The binding site on the PglD N-terminal domain-containing protein, a bacterial target, posed a problem of mixed chemistry. Much of it was loop, with backbone groups available for hydrogen bonding, and its nonpolar side chains lay among histidines and lysines. A 94-residue minibinder had to meet polar, hydrophobic and charged groups along one surface. Nothing was tested at the bench: all structures and all effects on binding came from a model's predictions.

Target sequence: MAKDIFIIGAGTYGAVIADLAEVCGYSVAGFYDDDLSKVGKTIFGKRILGKLDCKKDIHAKTNYAVAIGDNSIRILKLKEIMEKGGKIPTLIHHKAEISKYARIGKACIIHALTYIWTEAEIGDFSIISPEVIIAHHTKIGKGCFIANGCKVGAGIDVAERVFIGMGAIVMTGVNKIGRDTIIGAGSVVIKDIEEGSVVAGVPAKLIRKIDKK

Starting binder sequence: MYFVFDADEIEAMDDADAEAAYDLLRKSSDASATPAGPVVVMRVGGVQFTLEDDGVQANAGRSDLSEEEIERLIRRLFRLFKSDRLEEFLRELR

Structure prediction before any mutation:
């Protein structure tokens, strides 16, 4: 009963998402990548077809997954594909633990060994990596990337396009993580973070503000 | 184990075994589903069903259900999902 899926992004994360797609019941038909030096090479025996041309390579009822870590680029690609009628199935590993009271947005990627607790919400286009805990009543905004082993405390509003680096902890008691924030790997966040911040450390401190145009 | 059906395939399926699907849900003491929304994740007999407007995924490492039983569930669960009746139906089973 396999359906074809194309993977956008042919780096190492492309292999990870191809693996997950197979676990979810899809047959990987190929990869697209902007790096033309990869054309003709293979990942798990499937060819890298070239740069994605959304006008000619996106077909109605065809499935795509976007394996791009940068939140803004991933969301842009997802929206372009959907606007042309391509399908972006939500990919959830069957070893993810999801409360029956949690809410899951569309076009999410949720890896094995995650725990999404009571009344947690996962926004559209978000990636929840292995061994992540999203504690009860926490809301993850659209297009977030929560890296391996993160623990996000209870009752927290994580706004859109937030990146939480591997093994970071956001303590219960924090109310908000502002949009476009980057939390460095291994950080412990103990207070609210203003939008567009790069923070790191234990306790996490501001490193710089992201200069948005 | 895995199944992926798109919405058109499911709509083309014959609905002859609806009562058998309901019996499977009644027998599955572990049946659960997330609330109504754009994606519903349901677990029955060790099988995860991911229900979306475009279709249904069913996958598991191990399954207490046969392939035929899974196909019967996909058809009925998707129709309940599309008619916004799944949450109500699960409450009636409890």
């Amino acid at each position: 009963m396999a359906k074809d899926i194309f993977i956008i992004g042919a780096g190492t994360y492309g292999a990870v998402i191809a693996d997950l797609a197979e676990v979810c019941g899809y047959s990987v038909a190929g990869f697209y990548d902007d790096d033309l030096s990869k054309v003709g090479k293979t990942i798990f025996g499937k060819r890298i077809l070239g740069k994605l041309d959304c006008k000619k390579d996106i077909h109605a009822k065809t499935n795509y997954a976007v394996a791009i870590g940068d939140n803004s680029i991933r969301i842009l690609k997802l929206k372009e594909i959907m606007e042309k009628g391509g399908k972006i199935p939500t990919l959830i590993h069957h070893k993810a633990e999801i409360s029956k009271y949690a809410r899951i947005g569309k076009a999410c990627i949720i890896h094995a060994l995650t725990y999404i607790w009571t009344e947690a919400e996962i926004g559209d286009f978000s990636i929840i990596s292995p061994e992540v805990i999203i504690a009860h009543h926490t809301k993850i905004g659209k297009g977030c990337f929560i890296a391996n082993g993160c623990k996000v405390g209870a009752g927290i509003d994580v706004a859109e396009r937030v990146f939480i680096g591997m093994g970071a902890i956001v303590m219960t008691g924090v109310n908000k993580i502002g949009r476009d924030t980057i939390i460095g790997a291994g950080s412990v966040v103990i207070k609210d973070i203003e939008e567009g911040s790069v923070v790191a450390g234990v306790p996490a401190k501001l490193i710089r503000k992201i200069d948005k145009k | 184990m895995y199944f992926v059906f798109d919405a058109d395939e499911i709509e083309a399926m014959d609905d002859a075994d609806a009562e058998a699907a309901y019996d499977l849900l009644r027998k599955s003491s572990d049946a659960s589903a997330t609330p109504a929304g754009p994606v519903v994740v349901m677990r029955v007999g060790g099988v995860q069903f991911t229900l979306e407007d475009d279709g249904v995924q069913a996958n598991a490492g191990r399954s207490d259900l046969s392939e035929e039983e899974i196909e019967r569930l996909i058809r009925r669960l998707f129709r309940l999902f599309k008619s916004d009746r799944l949450e109500e139906f699960l409450r009636e089973l409890r």

In the starting complex, binder R43, Q48, E52 and Q57 hydrogen-bonded to the target backbone between T90 and A96, and the backbone of binder G61 bonded to target H94. A binder loop spanning S32 to A36 lay along target K100 to R103. Near the binder's N-terminus, Y2 and V4 rested against target G25, while D8 and E9 formed salt bridges with target K61 and K3, respectively. Each variant was built on, and compared with, the best design so far, here called the template. All edits refer to the binder.

Variant 1 combined Q48L, T50V and E88A and ranked far lower than the starting design. In the template, Q48 on strand 3 had hydrogen-bonded to the backbone of target I92 and leaned on H94. Its neighbour T50 only grazed target T90 and I92, and E88, in helix 4, had no lasting contact. The variant could not be placed reliably, so its contacts were unknown. Leucine cannot supply the hydrogen bond of a glutamine side chain, which offered a plausible but unisolated cause.

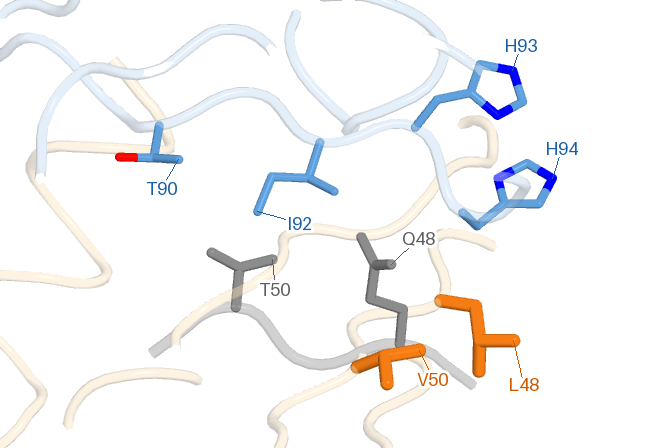
Q48L and T50V, laid onto the template's pose near target T90, I92, H93 and H94, with old side chains gray, new ones orange and target residues blue. In every panel, a dashed line is a polar contact in that particular model; the discussion ignores those that don't recur across predictions.

With E9L and S32Y, variant 2 was greatly inferior by the score. Binder E9 in helix 1 had paired with target K3, and the small loop residue S32 had sat against target K100. No dependable pose emerged. Leucine removed the charge needed for the salt bridge and tyrosine added considerable bulk beside K100, and either change might have been responsible.

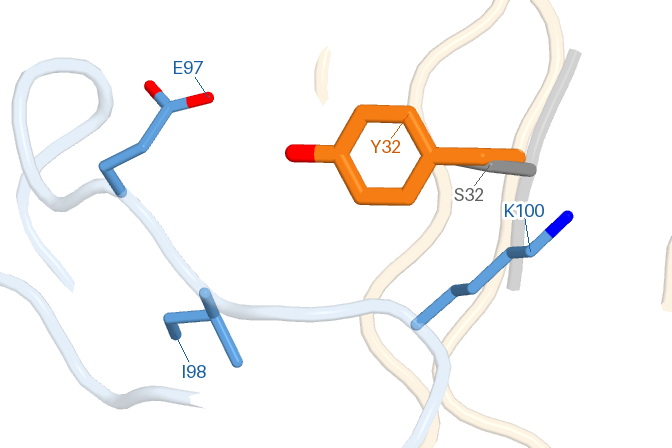
S32Y beside target E97, I98 and K100.

The modelled interaction became much weaker in variant 3, which carried V39Y, V41Q and E52H. Binder V39, in a loop, had nestled against target T90 and I104, and V41 on strand 2 had brushed I92, I98 and I104. E52 on strand 3 had hydrogen-bonded to both the backbone and the side chain of target T90. The variant's position was uncertain, but it seemed likely that larger, more polar residues suited this nonpolar patch poorly, or that histidine could not reproduce the carboxylate's hold on T90.

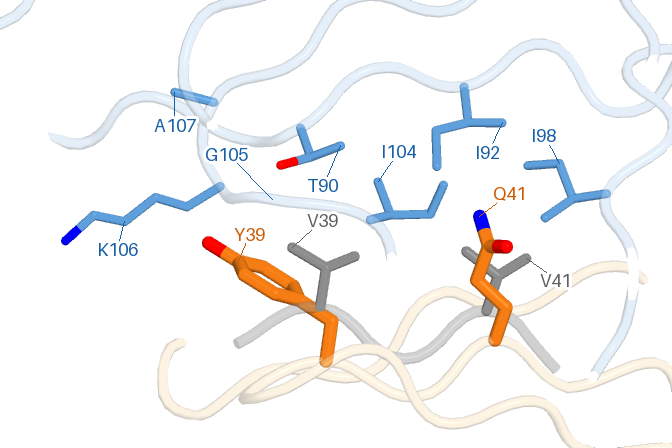
V39Y and V41Q, laid onto the template's pose near target T90, I92, I98 and I104.

Variant 4, with A33Q, A36E and R43D, ranked far below the template. In the binder loop, A33 had lightly touched target K100 and the backbone of A36 had bonded to R103. R43 on strand 2 had reached the backbone of target A96. Again the model found no convincing placement. Arginine donates hydrogen bonds to backbone carbonyls, which the short, negative aspartate cannot do, although the loop edits may also have contributed.

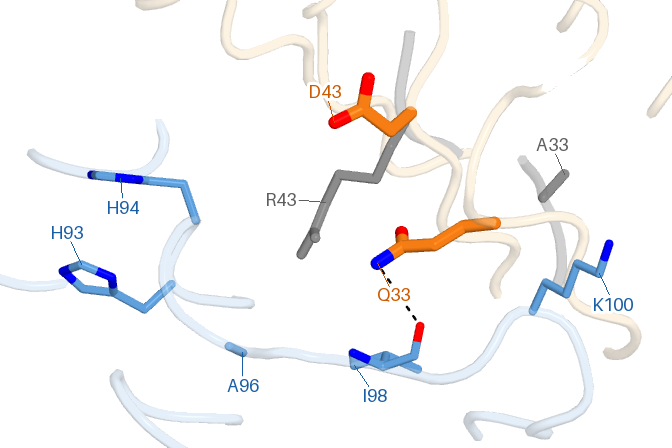
A33Q and R43D near target H93, H94, A96, I98 and K100.

V4A and S83A together gave variant 5, which ranked higher and became the template. On strand 1, V4 had contacted target K3, G25 and Y26, and alanine kept G25 and Y26. Position 83, in helix 3, had no persistent contact before or after. Elsewhere, binder Y2 moved from target G25 to V23, V41 settled against I98, and R43 gained a hydrogen bond to the H94 backbone. The smaller residue may have let the binder seat more closely, but a helix-stabilizing effect of A83 was also possible.

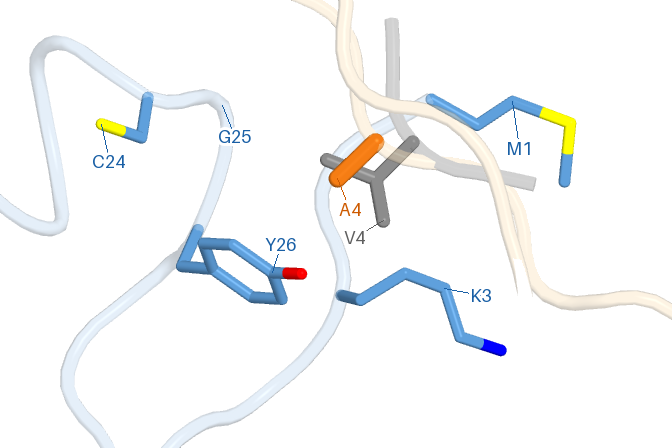
V4A among target M1, K3, C24, G25 and Y26.

Variant 6 added P35E, D54E and A60G and was markedly inferior by the score. Binder P35 had lain against target Y101 and R103, whereas glutamate contacted Y101 and A102 and made main-chain hydrogen bonds with K100 and A102. The loop rearranged: binder S32 and T34 left target K100, A36 lost its bond to R103, and T34 and P38 met I98 and G105 instead. Loop residue 54 still touched target K87, and residue 60 on strand 4 still skimmed H94. Removing a proline and introducing a glycine may have made the binder too flexible, a cost that the contacts alone would not show.

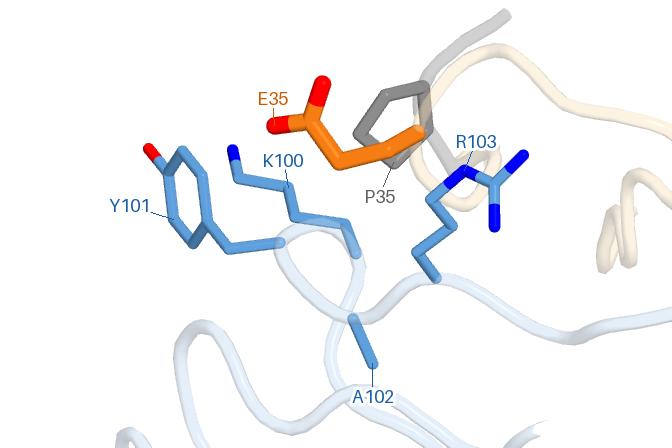
P35E alongside target K100, Y101, A102 and R103.

For Y2R, A33I and R62Q in variant 7, the modelled interaction was far weaker. Binder Y2 on strand 1 had rested on target V23 and H94. Arginine kept V23 and reached E22, bonding to its backbone, but gave up H94. I33 remained marginal at target K100, and loop position 62 stayed clear of the target. Binder T34 lost K100 and N59 lost a bond to the I92 backbone, while P38 and N59 gained contact with G105 and H94. An aromatic ring may have covered V23 better than a flexible, charged chain.

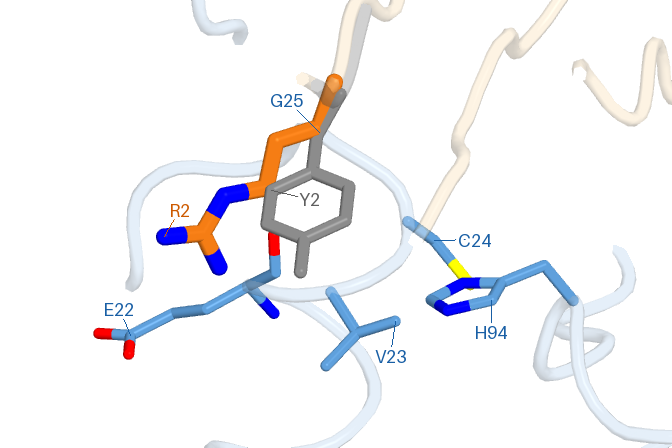
Y2R near target E22, V23, C24, G25 and H94.

Variant 8 carried P35K, R43V and T50Q and ranked much lower, with no trustworthy pose. Valine could not replace the hydrogen bonds from binder R43 to the backbone of target H94 and A96. Lysine put a positive charge where P35 had lain beside target R103, and glutamine brought a longer polar group to the slight contact of T50 with T90 and I92. Any of these could have disrupted docking.

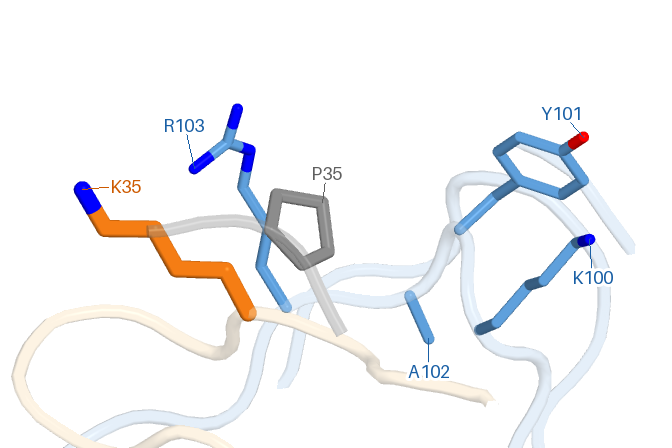
P35K, laid onto the template's pose beside target K100, Y101, A102 and R103.

F5A, E9M and T50I left variant 9 inferior by the score. Binder F5 on strand 1 had no stable contact in this template, and alanine just reached target K3. M9 lay against target M1 and K3 in place of the salt bridge, while I50 made fuller contact with I92 than threonine had. Binder N59 lost hydrogen bonds to the backbone of target V23 and I92. The added nonpolar contact may not have repaid the loss of the charge pair.

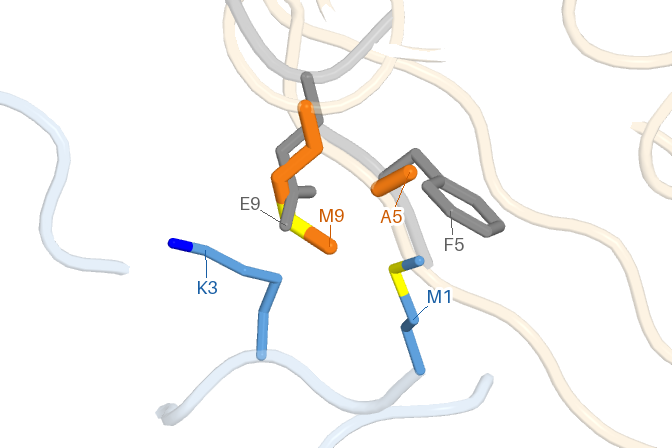
E9M and F5A next to target M1 and K3.

Variant 10, bearing R43K, Q48K and E52A, fell far down the ranking and could not be docked with confidence. All three original side chains had hydrogen-bonded to target backbone: R43 at H94 and A96, Q48 at I92, and E52 at T90. Lysine lacks the geometry of a guanidinium or an amide, and alanine has no polar side chain. The result suggested that this network mattered, without showing which member mattered most.

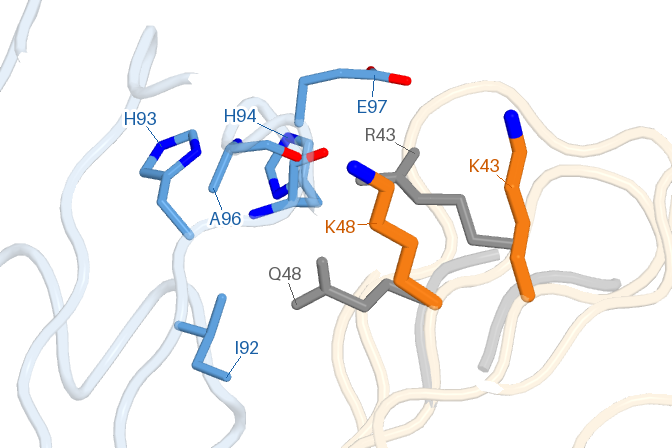
Q48K and R43K, laid onto the template's pose near target I92, H93, H94, A96 and E97.

The modelled interaction grew stronger with F3L, E9D and T50V, and variant 11 became the template, retaining A4 and A83. On strand 1, L3 only grazed target C24 and G25, as phenylalanine had. D9 preserved the salt bridge to target K3, and V50 firmed up the contact with I92. Binder N59 lost the same bonds as in variant 9, so these appeared dispensable. Exchanging threonine's hydroxyl for a methyl plausibly suited I92, although no edit was isolated. The presence of T50V here also pointed to the other edits as the problem in variant 1.

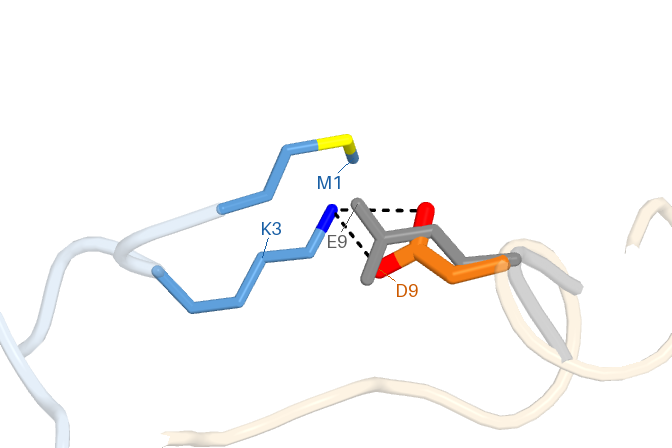
E9D next to target M1 and K3.

Variant 12 introduced Y2R, A33I and Q48L and ranked far beneath the new template. Binder R2 still contacted target V23, and I33 still hardly reached K100. L48 stayed against target I92 and H94 but lost the hydrogen bond to the I92 backbone. Binder N59 gained contact with V23 and bonds to the backbone of I92 and H94, without rescuing the design. This fitted a need for glutamine at 48, though the other two edits had already accompanied a large decline.

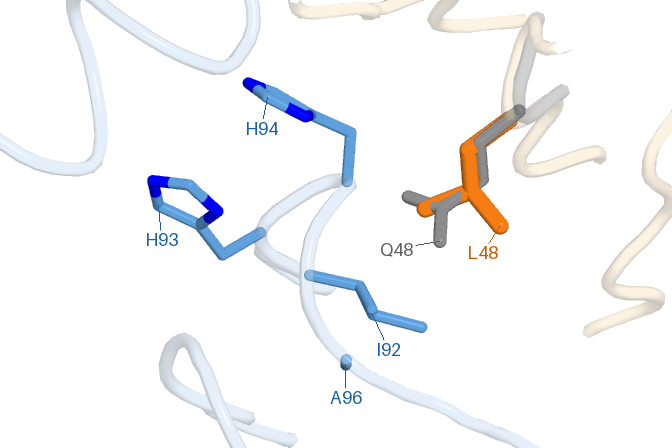
Q48L near target I92, H93, H94 and A96.

In variant 13, Y2R, Y22R and A33I made the modelled interaction much weaker. Positions 2 and 33 behaved as in variant 12, and position 22, in helix 2, had no regular contact with either side chain. Binder R43 lost its bond to the target H94 backbone, while D6 gained a salt bridge to K87, and D8 and D9 drew closer to K61 and K3. These shifts explained little. Y2R and A33I had recurred in poorly ranked variants, but always together, so neither could be blamed alone.

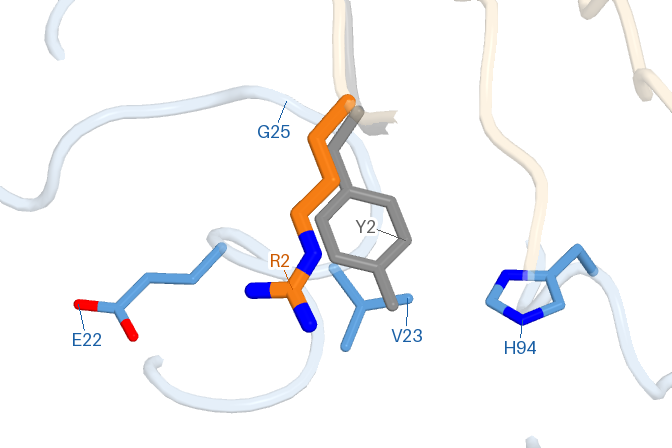
Y2R near target E22, V23, G25 and H94.

The pair D54P and A60Y made variant 14 far inferior by the score. Binder P54 contacted target K87 as aspartate had, Y60 only skimmed H94, and E52 gained contact with P89. The contacts did not account for the drop. Strain within the binder, or loss of a negative charge near K87, remained conjectures.

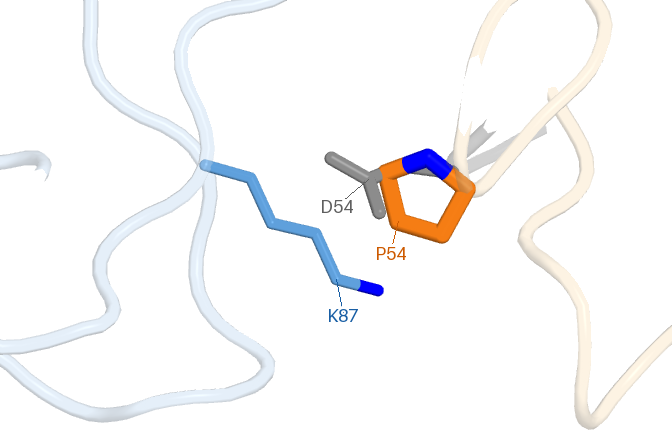
D54P beside target K87.

Variant 15, with P35S and G61D, ranked about level with the template and was not carried forward. Binder S35 traded proline's contacts with target Y101 and R103 for a main-chain hydrogen bond to K100. A36 lost its bond to R103 but lay against it, and P38 met G105. In the loop after strand 4, D61 hydrogen-bonded to and rested on target H94 and formed a salt bridge with K95. Gains and losses may have cancelled, or both edits may have been neutral.

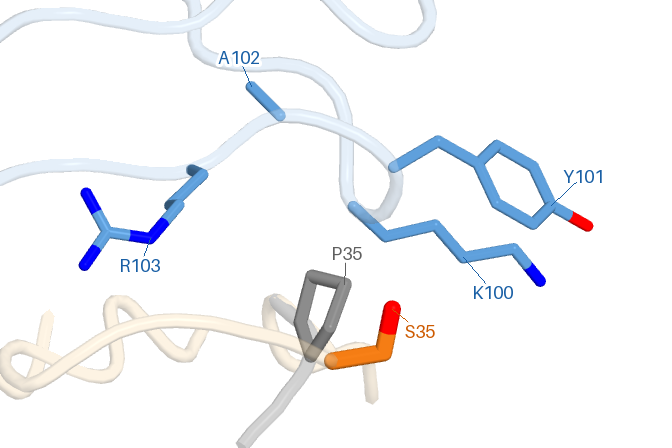
P35S alongside target K100, Y101, A102 and R103.

With V44A and G61E, variant 16 ranked far lower. Position 44 on strand 2 had no consistent target contact in either form. Binder E61 hydrogen-bonded to target H94 but lacked the K95 salt bridge seen with aspartate. Binder A36 and R43 lost their bonds to R103 and H94, while D9, P38 and N59 gained contact with K3, G105 and H94. The longer acid may have fitted poorly, or the smaller residue at 44 may have loosened the strand bearing R43.

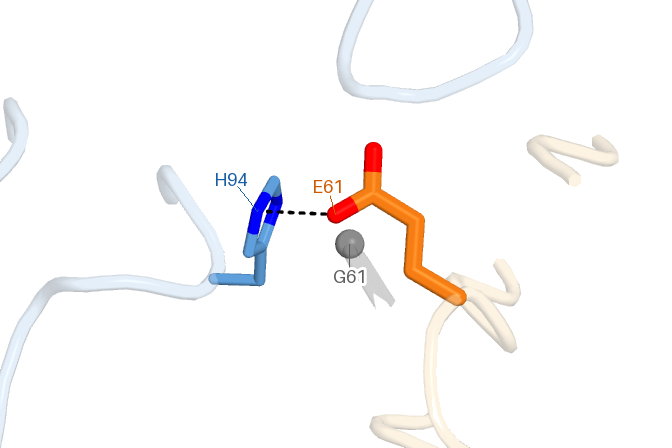
G61E beside target H94.

The best design overall was variant 11, which differed from the start by F3L, V4A, E9D, T50V and S83A. It ranked higher than the starting design, and its interface was predicted with confidence.

Final binder sequence: MYLAFDADDIEAMDDADAEAAYDLLRKSSDASATPAGPVVVMRVGGVQFVLEDDGVQANAGRSDLSEEEIERLIRRLFRLFKADRLEEFLRELR

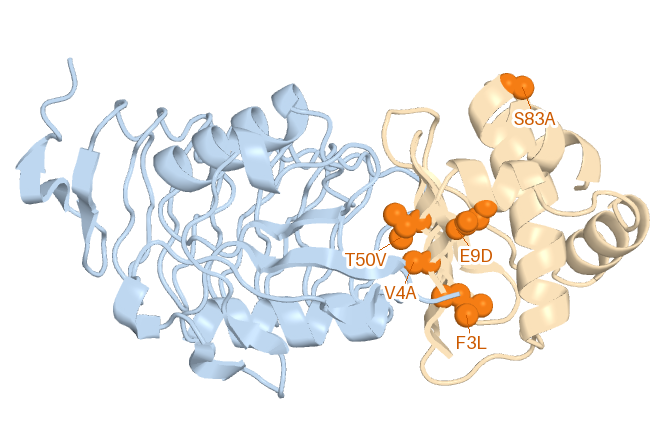
The final complex, with the target pale blue, the binder pale orange and side chains that differ from the start as orange spheres.

The predictions favored a binder that met the target backbone from T90 to A96 with well-placed polar side chains: R43, Q48 and E52, accompanied by Q57. Around these they favored compact nonpolar residues, with binder V39 against target T90 and I104, V41 against I98, V50 against I92, and A4 against G25 and Y26. Acidic residues at binder 6, 8 and 9 complemented target K3 and K61. The best design also kept Y2 on target V23, P35 against Y101 and R103, and G61 at H94, although S35 and D61 were tolerated together. Changes to avoid, on the same predictions, were replacing the backbone-bonding side chains, removing the charge at 9, enlarging the valines at 39 and 41, combining Y2R with A33I, and altering 54 and 60 together. Because every variant held several edits, these preferences were inferences from combinations, and extra contacts alone were no guide to a higher rank.